Shaping a nanobody against a PqqD family protein

The target is a PqqD family protein from Actinomycetota, possibly a single domain of it.

Target sequence: MQGLPTLAAMAAHPAQVPRLDITETDDGLVVFQPETRRVHHLNVTAALIFELCTGANSDEQIVALVQQAFGLDEAPTAEVATVMASLRAEQLIA

Starting nanobody: DVQLQESGGGLVQAGGSLRLSCAASGSILSFFVVGWWRQAPGKEREFVARILVGRITELADSVKGRFTISIDSAENTLALQMNRLKPEDTAVYYCFARSYGSYWGQGTQVTVSS

This is the structural model for those sequences.
Amino acid sequence: MQGLPTLAAMAAHPAQVPRLDITETDDGLVVFQPETRRVHHLNVTAALIFELCTGANSDEQIVALVQQAFGLDEAPTAEVATVMASLRAEQLIA
Amino acid sequence: DVQLQESGGGLVQAGGSLRLSCAASGSILSFFVVGWWRQAPGKEREFVARILVGRITELADSVKGRFTISIDSAENTLALQMNRLKPEDTAVYYCFARSYGSYWGQGTQVTVSS
Repeated sequence: MQGLPTLAAMAAHPAQVPRLDITETDDGLVVFQPETRRVHHLNVTAALIFELCTGANSDEQIVALVQQAFGLDEAPTAEVATVMASLRAEQLIA
Repeated sequence: DVQLQESGGGLVQAGGSLRLSCAASGSILSFFVVGWWRQAPGKEREFVARILVGRITELADSVKGRFTISIDSAENTLALQMNRLKPEDTAVYYCFARSYGSYWGQGTQVTVSS
């Protein structure tokens, strides 16, 4: 039987919230969020994950892209999940 | 230390085309982000187009349908094909790359005359 997509494949496709002020830095991004008036510093890893939140990638696709980018032997599922949770809690992605 | 070198800028009539190229001293596919930003006189530098992890392309709304970004892995270059150019596209265009550090080229002038 052709199976249903995995829960991972059915996962939400996270996307940056609109109208953020994003500035490139030497070691990541600075994101100013006018709605909350907060400044967020994203290191290299968090910056990449945030940038991959385009609305076109599932959580699993983001994990695979991060694994590829950093040349990791193991999929960084837990690490990406932690960063994603922080970005959602700070209302930088939806 | 990464070096980025743009080429292909120049003067072109409105409606014309130009192709920009950026050569990198390291493997262009090793960067998390490669792209093009531009700065017109008296304006802030603005995003034009980028490729994430060698696979995901994004273009600014103002250039969608007119510009195409690509990587030539054999030549190790990043390219920006610019079609149907408008005077508003006049700017210095900068190649940008980010991995553990951020790197900018020196820029190439694009001037679009009416």

The site has a largely hydrophobic helical face (Val44, Leu48, Leu52, Leu65, Ala69, Phe70) that also carries Glu51 and Gln68, and an acidic strand and loop running from Glu24 to Gly28. Numbering is sequential along each chain, not by an antibody scheme. All structures, and all judgments of stronger, weaker or unchanged binding, are computed rather than measured.

Each step makes substitutions in the current lead, initially the starting nanobody, whose binding loops are CDR1, CDR2 and CDR3.

Step 1. Would the binder lose grip with histidine in place of Val33 (CDR1), serine in place of Arg50 (CDR2) and phenylalanine in place of Ser99 (CDR3)?

Result: Yes, its predicted grip loosens sharply, and no reliable binding position emerges. Val33 and Ser99 only graze the target, but Arg50 forms a salt bridge with target Glu51. Losing that charge pair is a plausible cause, though the substitutions cannot be separated.

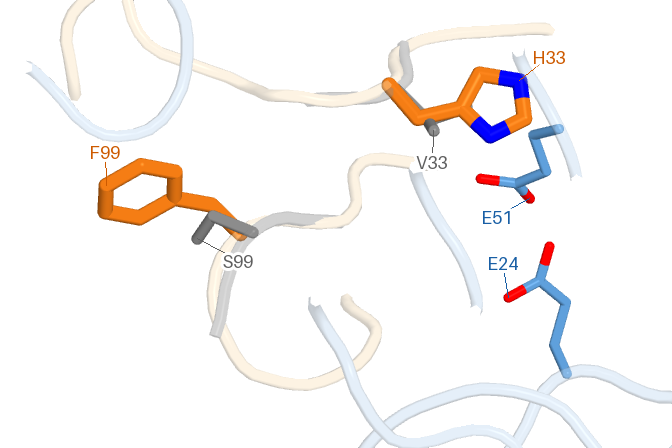
His33 and Phe99 near target Glu24 and Glu51, overlaid on the earlier pose, with old side chains gray, new ones orange and target residues blue. Dashes in these pictures mark polar contacts in a single prediction; a bond that most other predictions lack is treated as absent in the text.

Step 2. With tyrosine in place of Arg50 and histidine in place of Arg55, both in CDR2, should we expect improvement?

Result: No, expect a large decline. The model cannot place the binder with confidence. Arg55, which rests on target Leu65 and hydrogen bonds to Gln68, is gone, and so again is the positive partner for Glu51.

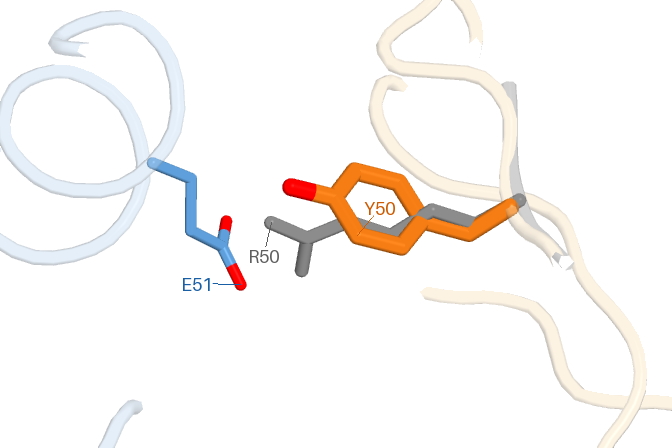
Tyrosine in place of Arg50 near target Glu51, overlaid on the earlier pose.

Step 3. How do isoleucine in place of Thr57 (CDR2) and alanine in place of Ser102 (CDR3) compare with the current lead?

Result: The variant probably matches it. Neither residue at 57 holds a lasting contact. Ser102's hydrogen bond to the backbone of target Thr25 gives way to alanine packing against Asp26, so that hydroxyl seems dispensable. The lead is unchanged.

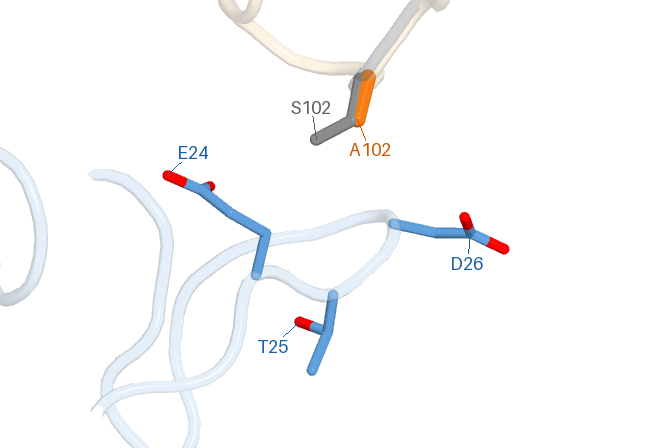
Alanine in place of Ser102, with target Glu24, Thr25 and Asp26.

Step 4. Claim: tyrosine in place of Phe32 (CDR1) and methionine in place of Arg98 (CDR3) make a better binder. Agree or disagree?

Result: Disagree; it is predicted to bind worse, and in a different pose. Phe32 nestles among target Val44, Leu48, Ala69 and Phe70, whereas Tyr32 lies on Leu52 and Leu65. Met98 cannot keep arginine's salt bridges to Glu24 and Glu51, and moves to Leu65, Gln68 and Ala69. Either substitution could drive the shift.

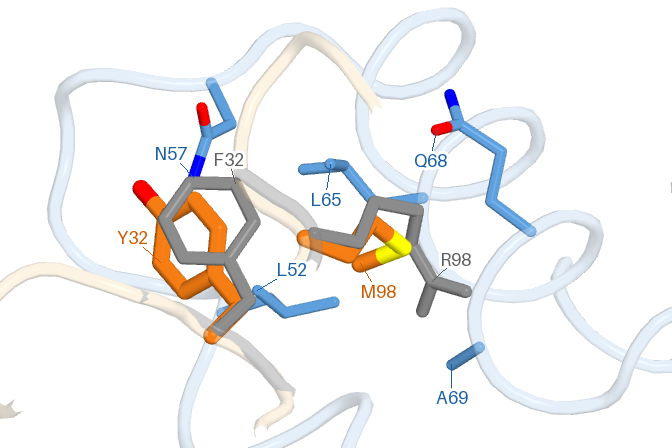
Tyr32 and Met98 with target Leu52, Leu65, Gln68 and Ala69, the old binder overlaid on the new pose.

Step 5. Is binding worse with isoleucine in place of Leu52 and histidine in place of Glu58, both in CDR2?

Result: Yes, it is predicted to be far worse, with no dependable pose. The binder's Leu52 sits against the target's Glu51 and Leu52, while Glu58 only brushes Glu51 and Thr54. Isoleucine branches nearer the backbone and may fit poorly, but histidine could also be responsible.

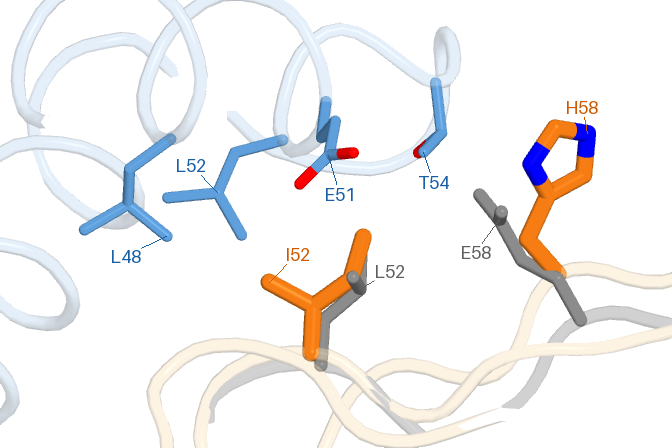
Ile52 and His58 with target Leu48, Glu51, Leu52 and Thr54.

Step 6. Would aspartate in place of Arg55 and threonine in place of Tyr100 (CDR3) loosen the grip?

Result: No, the predicted grip stays about the same. Asp55 gives up target Leu65 and Gln68, and Thr100 leaves Phe70, just grazing Val44. The binder's Leu52 loses the target's Leu52, and its Val53 shifts from Leu48 and Leu65 to Gln68 and Ala69. Neither original side chain looks essential, and the lead stays.

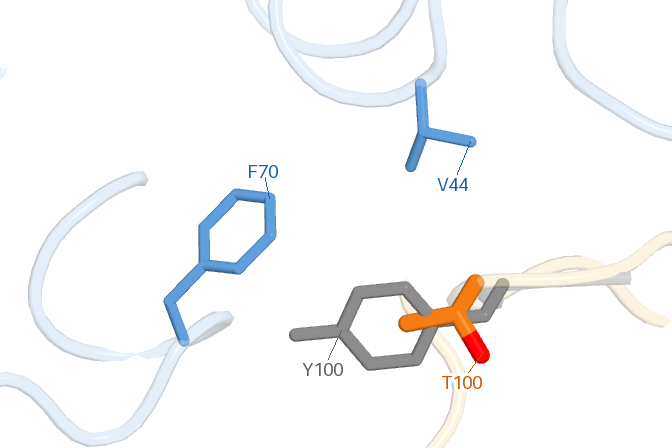
Threonine in place of Tyr100, with target Val44 and Phe70.

Step 7. Should we expect improvement from valine in place of Ile56 (CDR2) and serine in place of Phe96 (CDR3)?

Result: No, expect no meaningful change. Val56 settles onto target Leu52 and Leu65, which isoleucine only skims, while Ser96 loses phenylalanine's contact with Glu24. Elsewhere, Val53 and Arg98 gain packing as Tyr100 and Ser102 lose contacts. These effects may cancel, and neither substitution is kept.

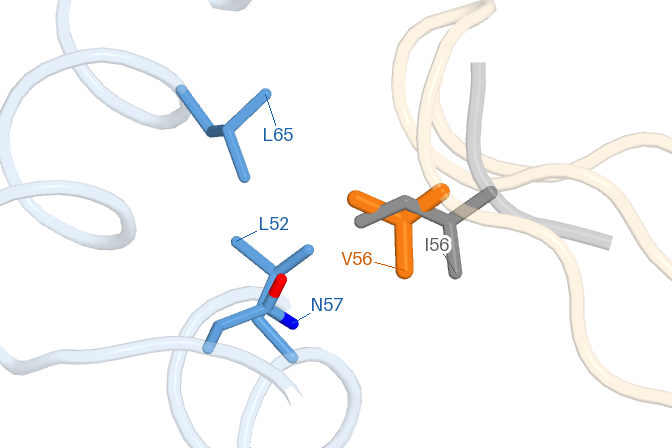
Valine in place of Ile56, with target Leu52, Asn57 and Leu65.

Step 8. How does the binder fare with tyrosine in place of Glu58 and methionine in place of Ser99?

Result: It probably underperforms the current lead. Tyr58 hydrogen bonds to the backbone of target Glu51 and rests on Thr54, while Met99, like serine, hardly reaches Val44. However, Arg50 stops packing against Glu51, and Val53 and Arg55 leave Leu65. The new contacts may cost more than they bring.

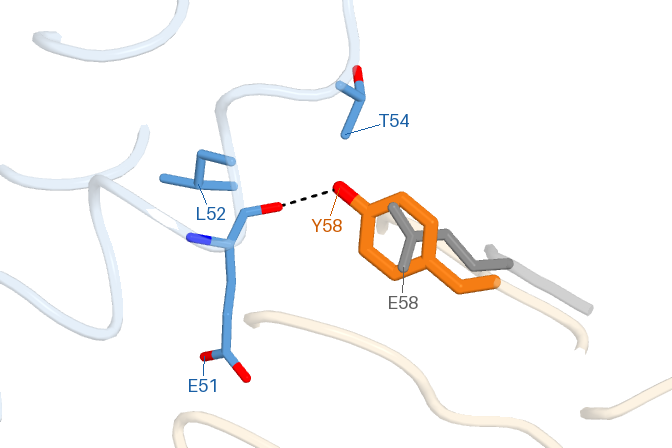
Tyrosine in place of Glu58, with target Glu51, Leu52 and Thr54.

Step 9. Claim: tyrosine in place of Glu58, with phenylalanine in place of Tyr100, improves binding. Agree or disagree?

Result: Disagree; modelled binding is worse. Phe100 preserves the contact with target Phe70, but Tyr58 finds no stable partner. Val53 loses Leu48, and Arg50 again loses its packing on Glu51. Shared by both declines, Tyr58 is the likelier culprit, perhaps because its bulk disturbs CDR2.

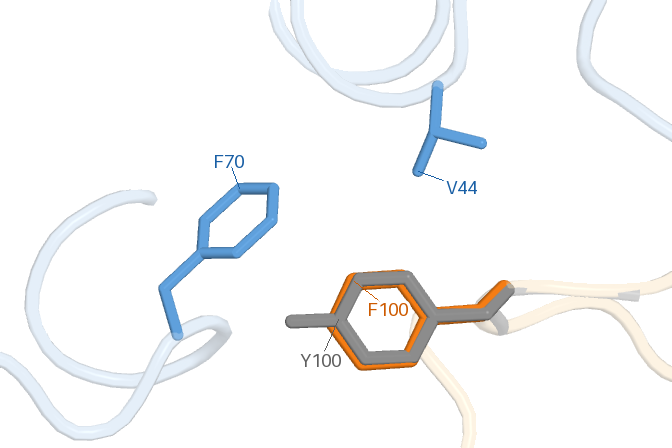
Phenylalanine in place of Tyr100, with target Val44 and Phe70.

Step 10. Is binding worse with lysine in place of Val33 and tyrosine in place of Gly54 (CDR2)?

Result: No, it is predicted to be far better. Where valine merely brushes target Glu51, lysine's long, positive side chain lies along it and forms salt bridges to both Glu51 and Glu24. Tyr54 packs against Gln68, where glycine offers nothing.

Around them, Val53 moves from Leu48 to Gln68 and Ala69, Ile56 gains the Leu65 packing that Arg55 loses, and Arg98 releases Glu51. The credit belongs to the pair, and both substitutions enter the current lead.

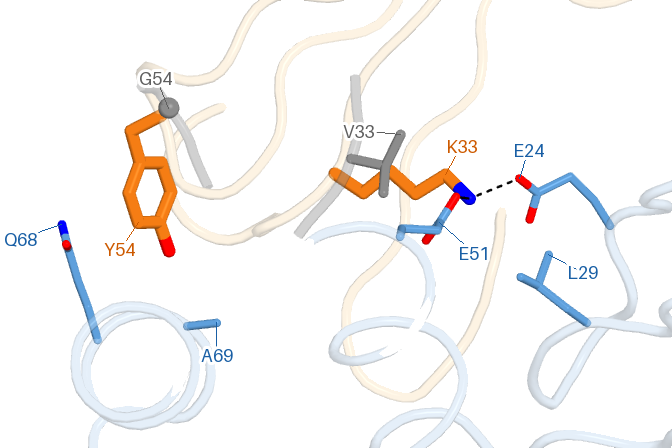
Lys33 and Tyr54 with target Glu24, Glu51, Gln68 and Ala69.

Step 11. Would tyrosine in place of Arg50 and serine in place of Glu58 cost the binder grip?

Result: No, its predicted grip tightens, and both are carried forward. Tyr50 only skims target Glu51, position 58 has no lasting contact before or after, and Arg98 loses a backbone hydrogen bond to Asp26. The contacts do not explain the gain. Unlike in step 2, however, Lys33 is there to pair with Glu51, which may make Arg50 redundant.

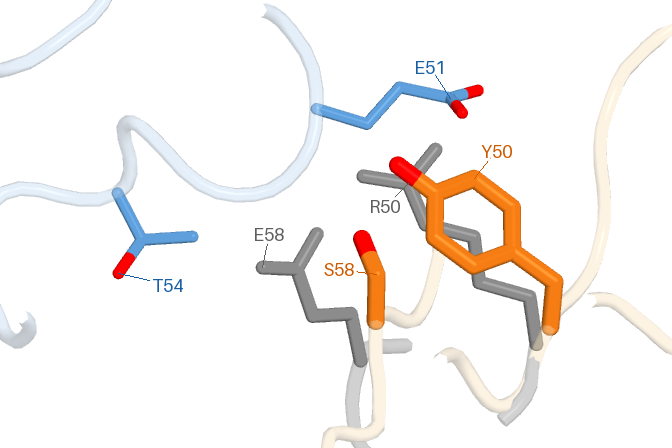
Tyr50 and Ser58 with target Glu51 and Thr54.

Step 12. Should we expect improvement from valine in place of Lys33 and arginine in place of Tyr50?

Result: No, expect a steep decline, with no trustworthy pose. Both positions revert to their starting residues, removing lysine's bridges to target Glu24 and Glu51. Arg50 apparently cannot stand in for Lys33, even with Tyr54 present.

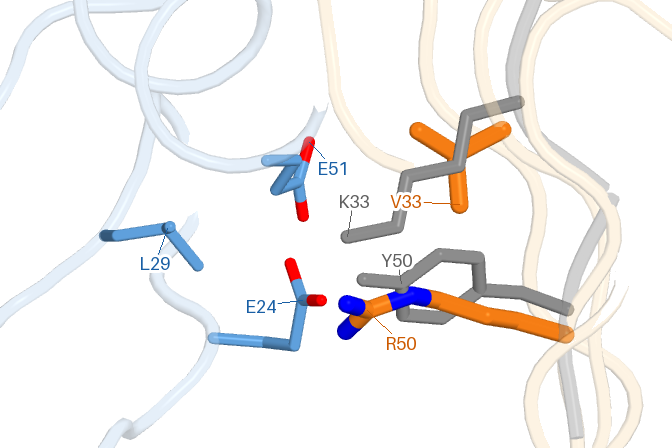
Val33 and Arg50 with target Glu24, Leu29 and Glu51.

Step 13. How do serine in place of Arg55 and tyrosine in place of Arg98 compare with the current lead?

Result: The variant probably underperforms it by a wide margin. Ser55 gives up only a faint touch on target Leu65. Arg98 bridges to Glu24 and hydrogen bonds to the backbone of Thr25 and Gly28. Tyr98 bonds to the backbone of Asp26 and Gly28 and packs on Asp26 and Val44, but it is uncharged. Losing the salt bridge is the likelier cause.

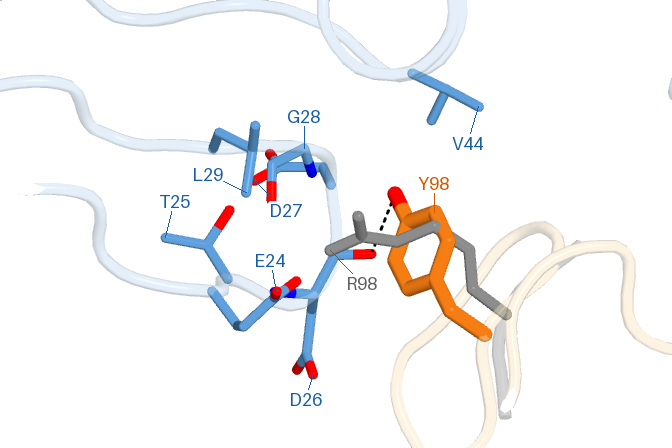
Tyrosine in place of Arg98, with target Glu24 through Leu29 and Val44.

Step 14. Claim: leucine in place of Lys33 and serine in place of Arg55 give a better binder. Agree or disagree?

Result: Disagree; predicted binding is much worse, and the pose is uncertain. Leucine offers a hydrocarbon side chain but no charge for target Glu24 and Glu51. This fits step 12, although Ser55, also present in step 13, may contribute.

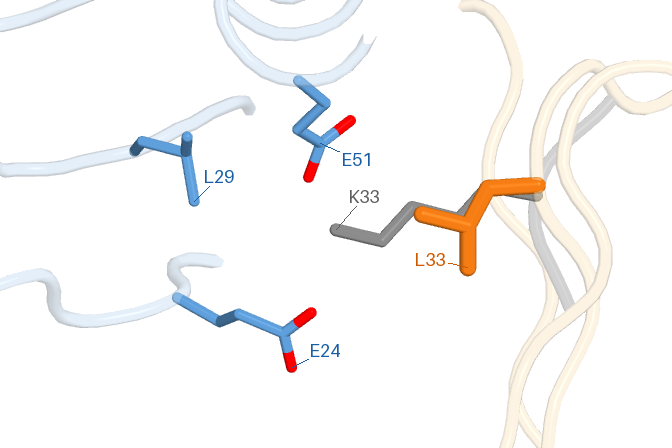
Leucine in place of Lys33, with target Glu24, Leu29 and Glu51.

Step 15. Is binding worse with valine in place of Phe32 and glutamine in place of Arg55?

Result: Yes, it is predicted to be worse. Val32 keeps target Ala69 and Phe70 but loses Val44 and Leu48. Gln55 packs on Leu65 and hydrogen bonds to Gln68. Tyr54 also bonds to Gln68, Val53 regains Leu48, and Arg98 trades Thr25 for Glu51. These additions seemingly cannot offset an underfilled hydrophobic patch.

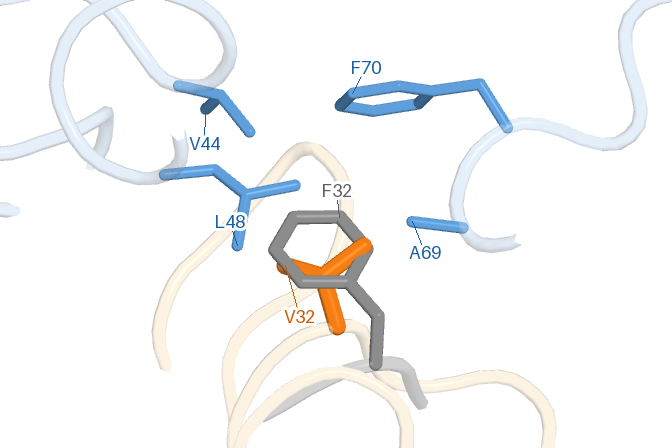
Valine in place of Phe32, with target Val44, Leu48, Ala69 and Phe70.

Step 16. Would the grip loosen with histidine in place of Arg55, leucine in place of Tyr100 and alanine in place of Ser102?

Result: No, it is predicted to tighten, and this becomes the current lead. His55, like arginine, just grazes target Leu65. Leu100 replaces firm packing on Phe70 with light touches on Asp26, Val44 and Phe70. Ala102 still packs on Asp26 but loses serine's hydrogen bond to its backbone, and Arg98 regains one there. The substitutions may together help Arg98 settle, though none is isolated.

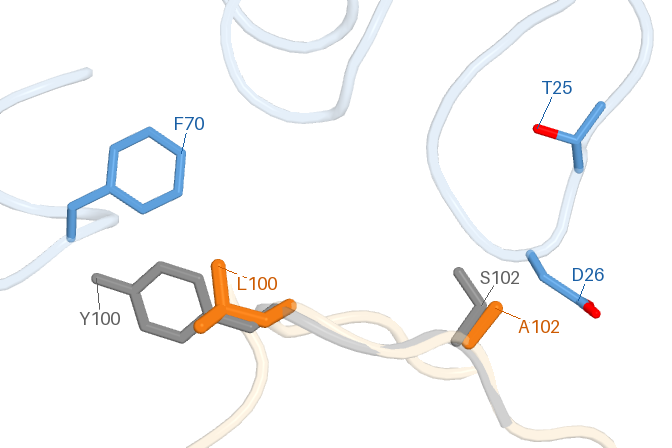
Leu100 and Ala102 with target Thr25, Asp26 and Phe70.

Step 17. Should we expect improvement from isoleucine in place of Tyr54 and phenylalanine in place of Arg98?

Result: No, expect a large decline, with no convincing pose. The ring resting on target Gln68 is gone, and phenylalanine can supply neither arginine's salt bridge to Glu24 nor its hydrogen bonds to the loop backbone. Either loss may matter, but steps 4 and 13 also point to Arg98.

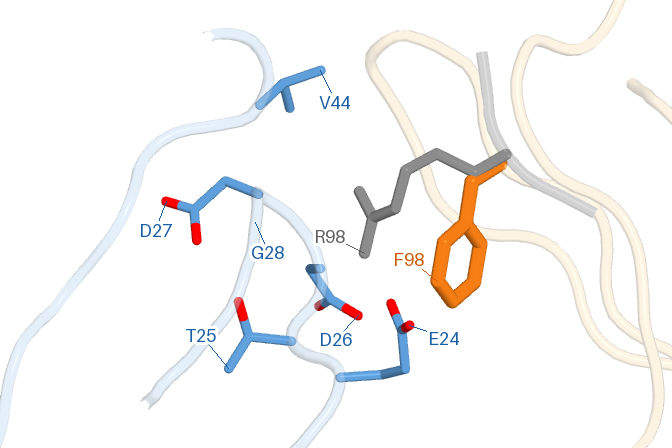
Phenylalanine in place of Arg98 near target Glu24 through Gly28 and Val44, overlaid on the earlier pose.

The best design overall comes from step 16. It carries Lys33, Tyr50, Tyr54, His55, Ser58, Leu100 and Ala102, and is predicted to bind far better than the start, with a confidently modelled interface.

Final sequence: DVQLQESGGGLVQAGGSLRLSCAASGSILSFFKVGWWRQAPGKEREFVAYILVYHITSLADSVKGRFTISIDSAENTLALQMNRLKPEDTAVYYCFARSLGAYWGQGTQVTVSS

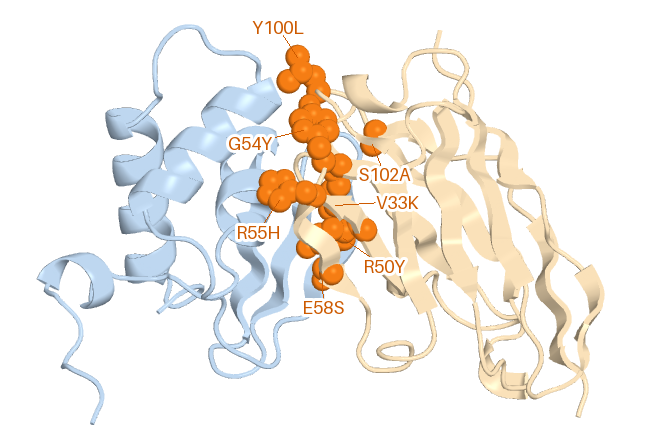
The final complex, target pale blue and binder pale orange, with side chains that differ from the start as orange spheres.

For this target, the predictions favor well-placed positive charge beside hydrophobic packing. The binder's Lys33 pairs with target Glu24 and Glu51, while its Arg98 pairs with Glu24 and hydrogen bonds to the backbone of Thr25, Asp26 and Gly28. Framework Trp37 and Phe96 also pack against Glu24, and the small Ala102 against Asp26.

On the helical face, they favor phenylalanine at binder position 32, covering target Val44, Leu48, Ala69 and Phe70. CDR2 adds aliphatic Leu52, Val53 and Ile56 along the helices, and aromatic Tyr54 against Gln68. Positions 55, 57, 100 and 102 appear more forgiving.

The predictions argue against removing the charge at 33 or 98, shrinking Phe32 or adding a hydroxyl to it, placing a ring at 58, and giving up Arg50 before Lys33 is present. Because the substitutions come in groups, each of these warnings remains an inference.